Mutations in an antibody Fv against a Desulfobotulus response regulator

The target is the two-component system chemotaxis response regulator CheY/two-component system response regulator DesR from Desulfobotulus.

Target sequence, possibly a single domain: MRKIRSIVVDDEAHIRLFLRTVLQRAGLDVVGEAVNGDEGLLLVEKEMPDLVLMDINMPVKTGDEVIADMKRRSPMSKIIMLTSVADAGTITRCIEAGADDYIRKDTPYQEMAALIKEIIGDMEVEV

Starting Fv, with each chain numbered sequentially: VH: QVQLVQSGAEVKKPGSSVKVSCKASGYTFTDFNISWVRQAPGQGLEWIGGINIYRGTINYNAKFQGRVTITVDKSTTTAYMELSSLRSEDTAVYFCARVETRSGYFLMDVWGQGTTVTVSS VL: DIQMTQSPSSLSASVGDRVTITCKASQSIEVLLAWYQQKPGKAPKFLIYAASFRYSGVPDRFSGSGSGTDFTLTISSLQPEDFATYFCQQFFDYPYTFGQGTKLEIK

Backbone model:
Amino acid sequence: MRKIRSIVVDDEAHIRLFLRTVLQRAGLDVVGEAVNGDEGLLLVEKEMPDLVLMDINMPVKTGDEVIADMKRRSPMSKIIMLTSVADAGTITRCIEAGADDYIRKDTPYQEMAALIKEIIGDMEVEV
Amino acid sequence: QVQLVQSGAEVKKPGSSVKVSCKASGYTFTDFNISWVRQAPGQGLEWIGGINIYRGTINYNAKFQGRVTITVDKSTTTAYMELSSLRSEDTAVYFCARVETRSGYFLMDVWGQGTTVTVSS
Amino acid sequence: DIQMTQSPSSLSASVGDRVTITCKASQSIEVLLAWYQQKPGKAPKFLIYAASFRYSGVPDRFSGSGSGTDFTLTISSLQPEDFATYFCQQFFDYPYTFGQGTKLEIK
């Protein structure tokens, strides 16, 4: 069974560490990290990942602006937004732009790993 | 200025209940979570439980399950912890702390001053 | 429950000394560990999260390291205000347990 290939897009190093740790616990490969939307777009195009975890709010480009481009460059990538309690309006825009799901950033480690396992359980994986 | 101000010291008899309040100010109450921790005299710290205020979800340390109730009042930006069926070993300082929500890291970044609860016959 | 064992339980040191405090988890907690400082009669003060990240406003002399089961807090040059009790806490799984504490006293 091949591992699901993922990337993480967030401007803060300690958040990228948390997310990498969660993804590895869930059994995924983290094939890249990006600190903003522009880096994320280049990385998606280069790596063609199965899963993108992306902060809804980043410097330079916002998450919703980036999502449509990511879907054009890698249509098969599932894009999961990382959201806060204050992002309800932005969540709606991101879903309309093509985001596949969202996970709250304040989700504790064990719970976030379980949510990601559930999300990837719906994806077809062949070894 | 971000502040958590707790209710005053309490002296209680075994078998009774205590309700400690924690008034938050200086920030948007629903943007953070609240956690409760106690410290018996000369002892270490013990996590009691916490509440995600926005979602309304509550997690308790199973040691206290059935005896503890955590609630919030959003209109007064106040959190409450009620402990029932008090015993002498519940004598402790009870703290509330706010928990950062930008990640799943458990960051108790601002603490209340503590509320001394003494349980004696 | 995940047991957190600190050592030493107490320690005497002088201003300017380098001090290391250890914390051991009963199972792997990855990097999901925090360090707190507590002075007598005061609430704990948050120092380190994710084993190694200093919280805002925490002086550079505080550093943390470790992953899995073994963690350290290091104070590189003790100041008078650093004499306190230090606690580790895991937040890998409920209940979020603390170590027993390490009391750092002036020699």

All structures and binding outcomes here are computed predictions, with no measurements behind them.

Trial 1. Our model suggests that heavy S103->D + light E30->D greatly hinders recognition of the target. In the starting design, heavy S103 in CDR-H3 only grazes target I15, K105 and D106. Light E30 in CDR-L1 lies against target T21 and Y109, forms a salt bridge with R25 and hydrogen bonds to Y109. The variant has no reliable bound structure, and this trial cannot separate the added heavy-chain charge from the shortened light-chain acid. The starting design stays.

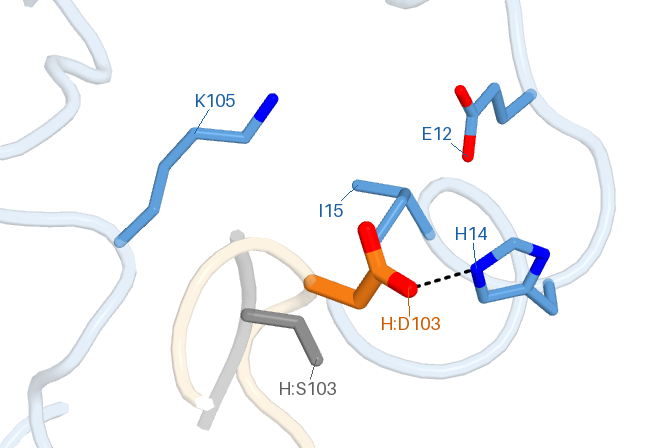
Heavy S103->D, with the old side chain in gray, the new one in orange, and target E12, H14, I15 and K105 in blue. Only one of the repeated predictions is pictured each time, with dashes for its possible hydrogen bonds; the description keeps to bonds found in a majority of the models.

Trial 2. Computed for light L32->S + light Y94->W: much weaker binding to the target. Light L32 in CDR-L1 rests against target F18 and Y109, while light Y94 in CDR-L3 just reaches target P108. The variant cannot be placed with confidence. Serine may leave the target's aromatic rings uncovered, or tryptophan may be too bulky beside the proline. Neither is kept.

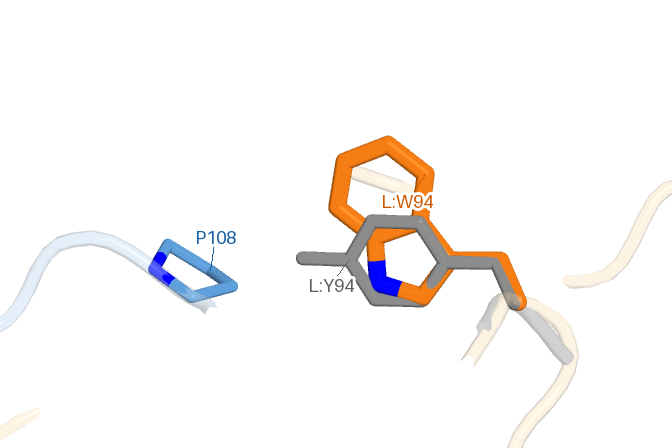
Light Y94->W beside target P108, with the variant laid onto the earlier design's pose.

Trial 3. For the heavy T101->H + light V31->T variant, the predicted affinity declines sharply. Heavy T101 in CDR-H3 sits against target D106, and light V31 in CDR-L1 against the helical target residue L17. No dependable complex emerges. Crowding by the histidine ring and a polar hydroxyl next to leucine are both plausible causes, and the pair is dropped.

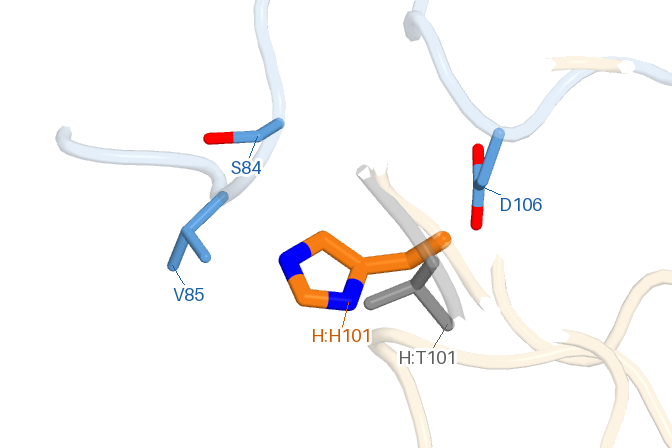
Heavy T101->H with target S84, V85 and D106.

Trial 4. If heavy Y105->T is made, the Fv is expected to bind the target worse. This CDR-H3 tyrosine lies against target H14 and F18 and hydrogen bonds to their backbone. The variant's placement is uncertain, but threonine is probably too short to cover the same stretch of helix or bring its hydroxyl to that backbone. Tyrosine stays.

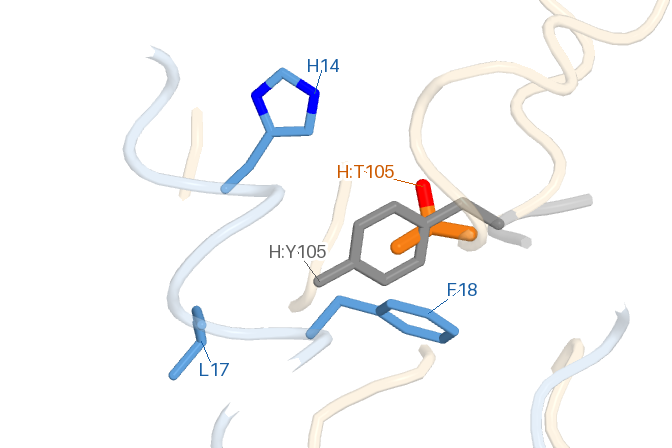
Heavy Y105->T with target H14, L17 and F18.

Trial 5. Our model suggests that heavy S103->D alone strongly hinders recognition of the target. The serine's faint contacts with target I15, K105 and D106 give way to an unresolved binding mode. A larger, charged group may fit poorly here, especially with the acidic target E12 and D106 nearby. The mutation is rejected, and it is enough by itself to account for the loss in trial 1.

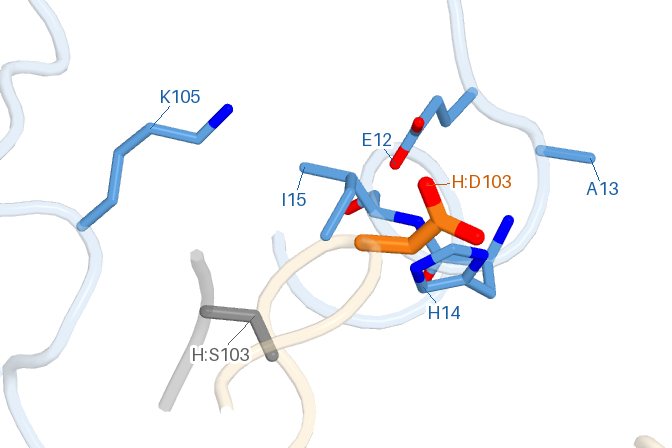
Heavy S103->D laid onto the earlier design's pose, with target E12, A13, H14, I15 and K105.

Trial 6. Computed for light E30->D: tighter binding to the target. The shorter acid still touches target T21 and hydrogen bonds to Y109, but in this model it gives up the packing against Y109 and the salt bridge with R25. These contacts do not explain the gain. Light D30 is carried forward in the best design so far; in trial 1, its partner mutation evidently masked the benefit.

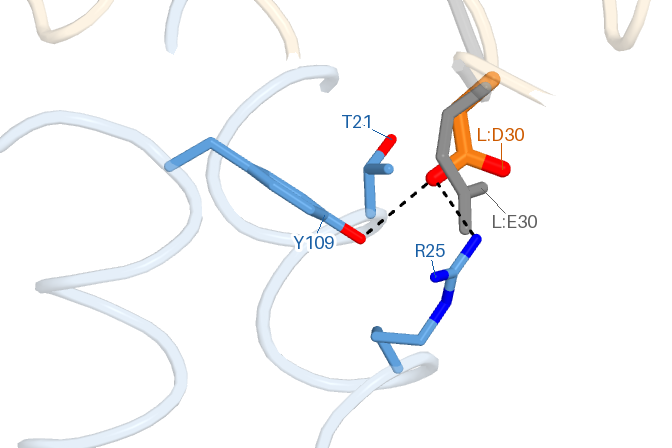
Light E30->D with target T21, R25 and Y109.

Trial 7. For the light D93->T + light Y96->N variant, the modelled affinity falls far below that of the best design so far. Both positions are in CDR-L3, where light D93 leans on target Q110 and light Y96 brushes target P108. No trustworthy structure shows the new contacts. Losing the acid or the large ring might disturb the loop's shape, and neither mutation is retained.

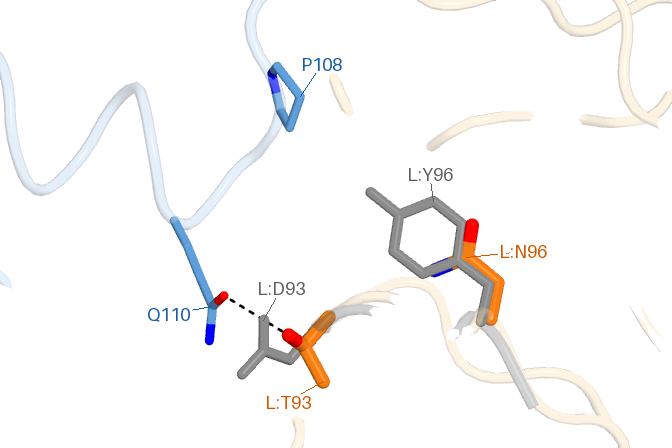
Light D93->T + light Y96->N with target P108 and Q110.

Trial 8. If heavy V99->L is made, the Fv is predicted to bind the target far worse. Heavy V99, at the base of CDR-H3, has no persistent target contact, and the variant has no reliable pose, so contacts offer no explanation. One possibility is that the compact, beta-branched valine supports the loop in a way that leucine cannot. Valine stays.

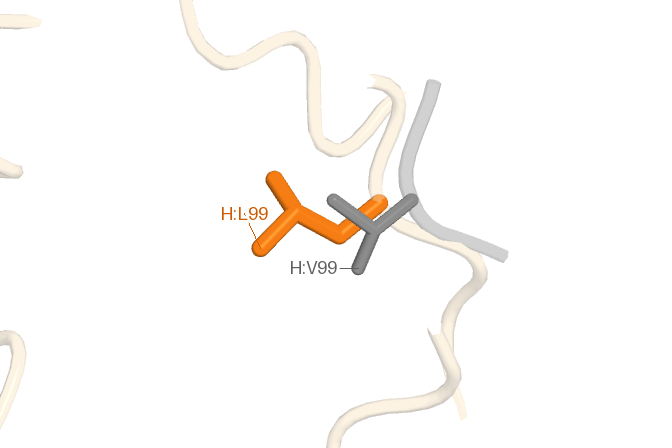
Heavy V99->L laid onto the earlier design's pose, with no target residue close enough to draw.

Trial 9. Our model suggests that heavy S103->K + light F92->Q severely hinders recognition of the target. Heavy S103 skims target I15, K105 and D106, and light F92 in CDR-L3 lies against target R25 and Y109. The variant cannot be positioned reliably and is dropped. Together with trial 5, this fits a need for a small, neutral residue at heavy 103, although the lost aromatic ring could equally be responsible here.

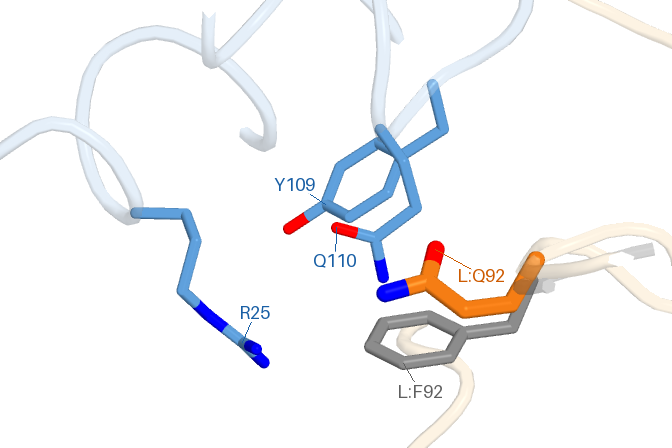
Light F92->Q laid onto the earlier design's pose, with target R25, Y109 and Q110.

Trial 10. Computed for heavy I58->T + light Y96->W: much tighter binding to the target. Heavy 58 in CDR-H2 makes no lasting target contact with either side chain, and light W96 lacks even the tyrosine's faint touch on target P108. The larger changes lie elsewhere. Heavy R102 gains a backbone hydrogen bond to target K105, and heavy F106 settles against target D106 and T107. Meanwhile, heavy G104 loses its backbone hydrogen bond with target K105, heavy R55 its packing against target R104, and light L32 its packing against target F18. The effect appears indirect, perhaps a repositioning of CDR-H3, and neither mutation can be credited alone. Both are carried forward.

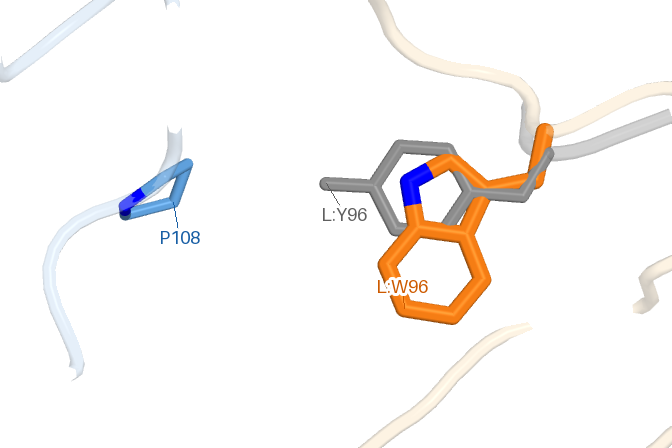
Light Y96->W with target P108.

Trial 11. For the heavy F106->H + light D30->E variant, the predicted affinity holds about steady. Heavy F106 in CDR-H3 covers target D106, T107 and P108. Histidine loses the P108 contact but adds hydrogen bonds to the backbone of target K105 and T107. Light D30 by now forms the salt bridge with target R25, so glutamate adds only packing against target Y109. Heavy R55 also comes to rest against target D106. The mutations may each be neutral or may cancel, and the best design so far is unchanged.

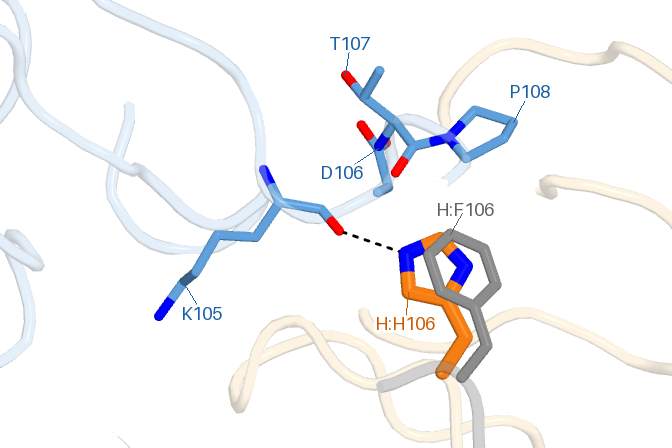
Heavy F106->H with target K105, D106, T107 and P108.

Trial 12. If heavy N52->K is made, the Fv is expected to bind the target much worse. Heavy N52 in CDR-H2 hydrogen bonds to target D106. Lysine could in principle pair with that acid, yet the variant yields no convincing complex. The site probably suits a short polar group and lacks room for a long charged one. Asparagine stays.

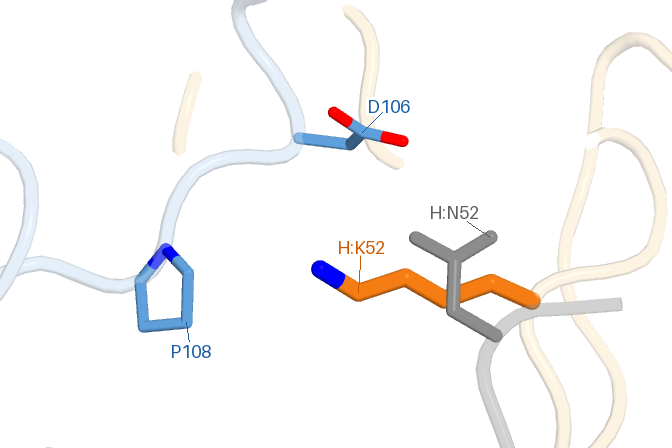
Heavy N52->K with target D106 and P108.

Trial 13. Our model suggests that heavy D31->Y greatly hinders recognition of the target. Heavy D31 in CDR-H1 touches the target loop residue V85. Tyrosine offers that valine more hydrophobic surface, but no reliable bound arrangement results. The ring may be too bulky, or the negative charge may matter. The mutation is rejected.

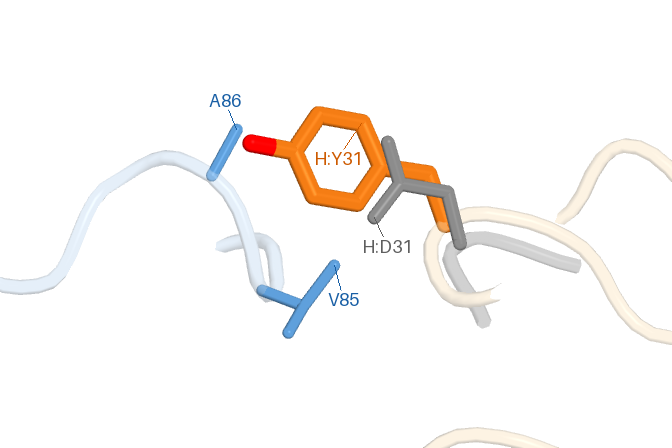
Heavy D31->Y with target V85 and A86.

Trial 14. Computed for heavy R102->Y + light Y94->R: far weaker binding to the target. Heavy 102 in CDR-H3 trades its backbone hydrogen bond to target K105 for contact with S84, and light 94 trades packing against target P108 for a salt bridge with E111. Heavy G104 regains its backbone bond with target K105, while light L32 and W96 pick up target F18 and P108, respectively. In CDR-H2, however, target D106 loses its hydrogen bond from heavy N52 and its salt bridge with heavy R55, and heavy Y54 leaves target R104. These losses plausibly outweigh the new contacts. Neither mutation is kept.

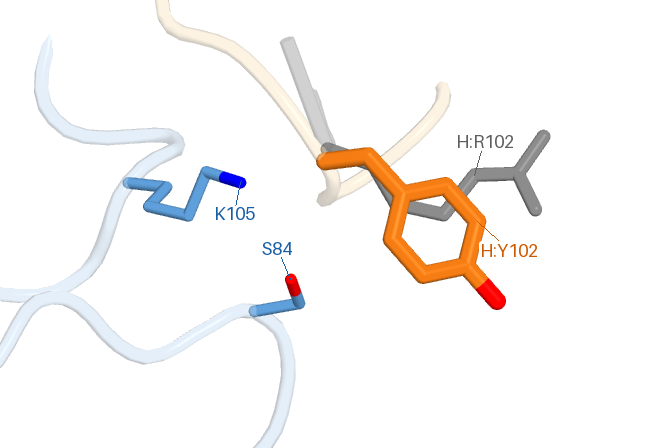
Heavy R102->Y with target S84 and K105.

Trial 15. For the heavy D31->E + heavy F106->H variant, the computed affinity improves. Heavy E31 keeps the negative charge and the contact with target V85. As in trial 11, heavy H106 gives up target P108, stays against D106 and T107, and hydrogen bonds to the backbone of K105 and T107. A polar ring seems well suited to this loop backbone, but neither mutation is tested alone, so the gain belongs to the pair. Both are carried forward.

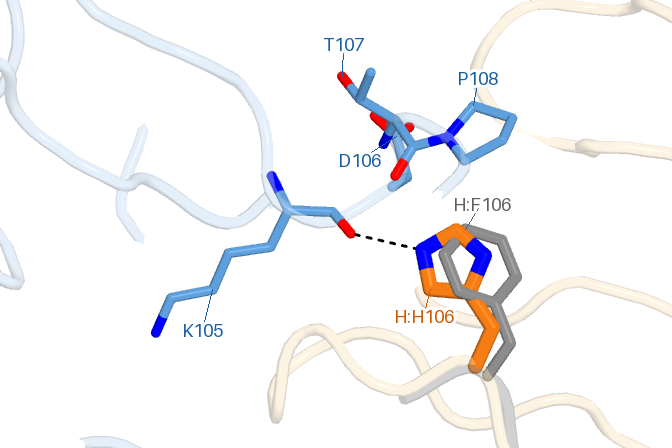
Heavy F106->H beside target K105, D106, T107 and P108.

Trial 16. If heavy Y105->L + light D93->Y is made, the Fv is predicted to bind the target far worse. Heavy Y105 still covers target H14 and F18 and bonds to their backbone, while light D93 meets target Q110. The variant's binding mode is unresolved. Leucine, like threonine in trial 4, lacks tyrosine's ring and reach, though added bulk at light 93 may also contribute. The pair is dropped.

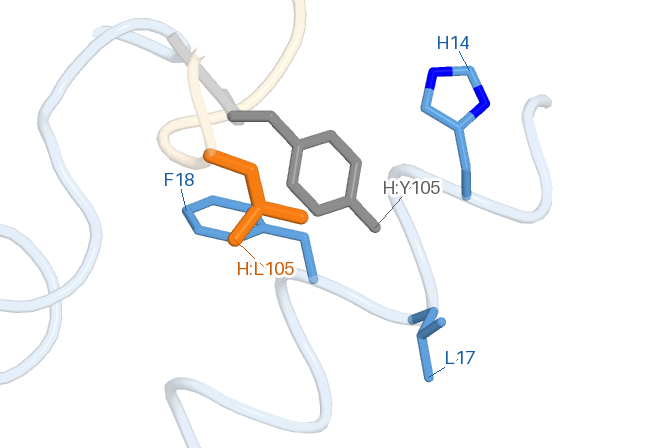
Heavy Y105->L with target H14, L17 and F18.

The best design overall comes from trial 15 and carries heavy D31->E + heavy I58->T + heavy F106->H + light E30->D + light Y96->W. It is predicted to bind far better than the starting design, and its interface is modelled with confidence.

Final sequence: VH: QVQLVQSGAEVKKPGSSVKVSCKASGYTFTEFNISWVRQAPGQGLEWIGGINIYRGTTNYNAKFQGRVTITVDKSTTTAYMELSSLRSEDTAVYFCARVETRSGYHLMDVWGQGTTVTVSS VL: DIQMTQSPSSLSASVGDRVTITCKASQSIDVLLAWYQQKPGKAPKFLIYAASFRYSGVPDRFSGSGSGTDFTLTISSLQPEDFATYFCQQFFDYPWTFGQGTKLEIK

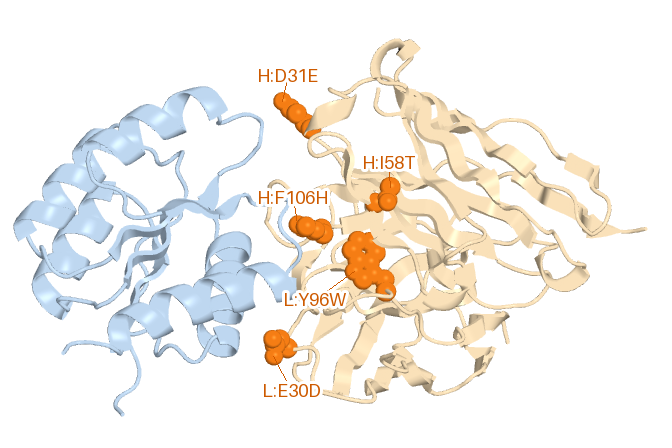
The whole final complex, with the target in pale blue, the Fv in pale orange and the side chains that differ from the start as orange spheres.

Along the target's K105 to P108 loop, the predictions favor closely fitted polar groups. Target D106 is met by a short hydrogen-bonding amide at heavy N52, a positive charge at heavy R55 and a compact side chain at heavy T101. Heavy R102 and the polar ring of heavy H106 add hydrogen bonds to the same loop. Nearby, target V85 is covered by aromatic heavy Y54 and an acid at heavy 31, where glutamate is favored in combination with heavy H106.

On the target's helices, the predictions favor aromatic and hydrophobic cover: heavy Y105 on target H14 and F18, light Y49, F53 and V31 around target H14 and L17, and light L32 and F92 on target Y109. A short acid at light 30 suits target T21, R25 and Y109. Heavy T58 and light W96 are favored as a pair despite making no lasting target contact.

The predictions argue against aspartate at heavy 103, lysine at heavy 52, tyrosine at heavy 31, leucine at heavy 99 and threonine at heavy 105. The other unfavorable mutations appear only in pairs, so their individual costs are uncertain. Positions with little target contact can still be sensitive, and new contacts appear to be a poor trade when they come with a looser hold on target D106.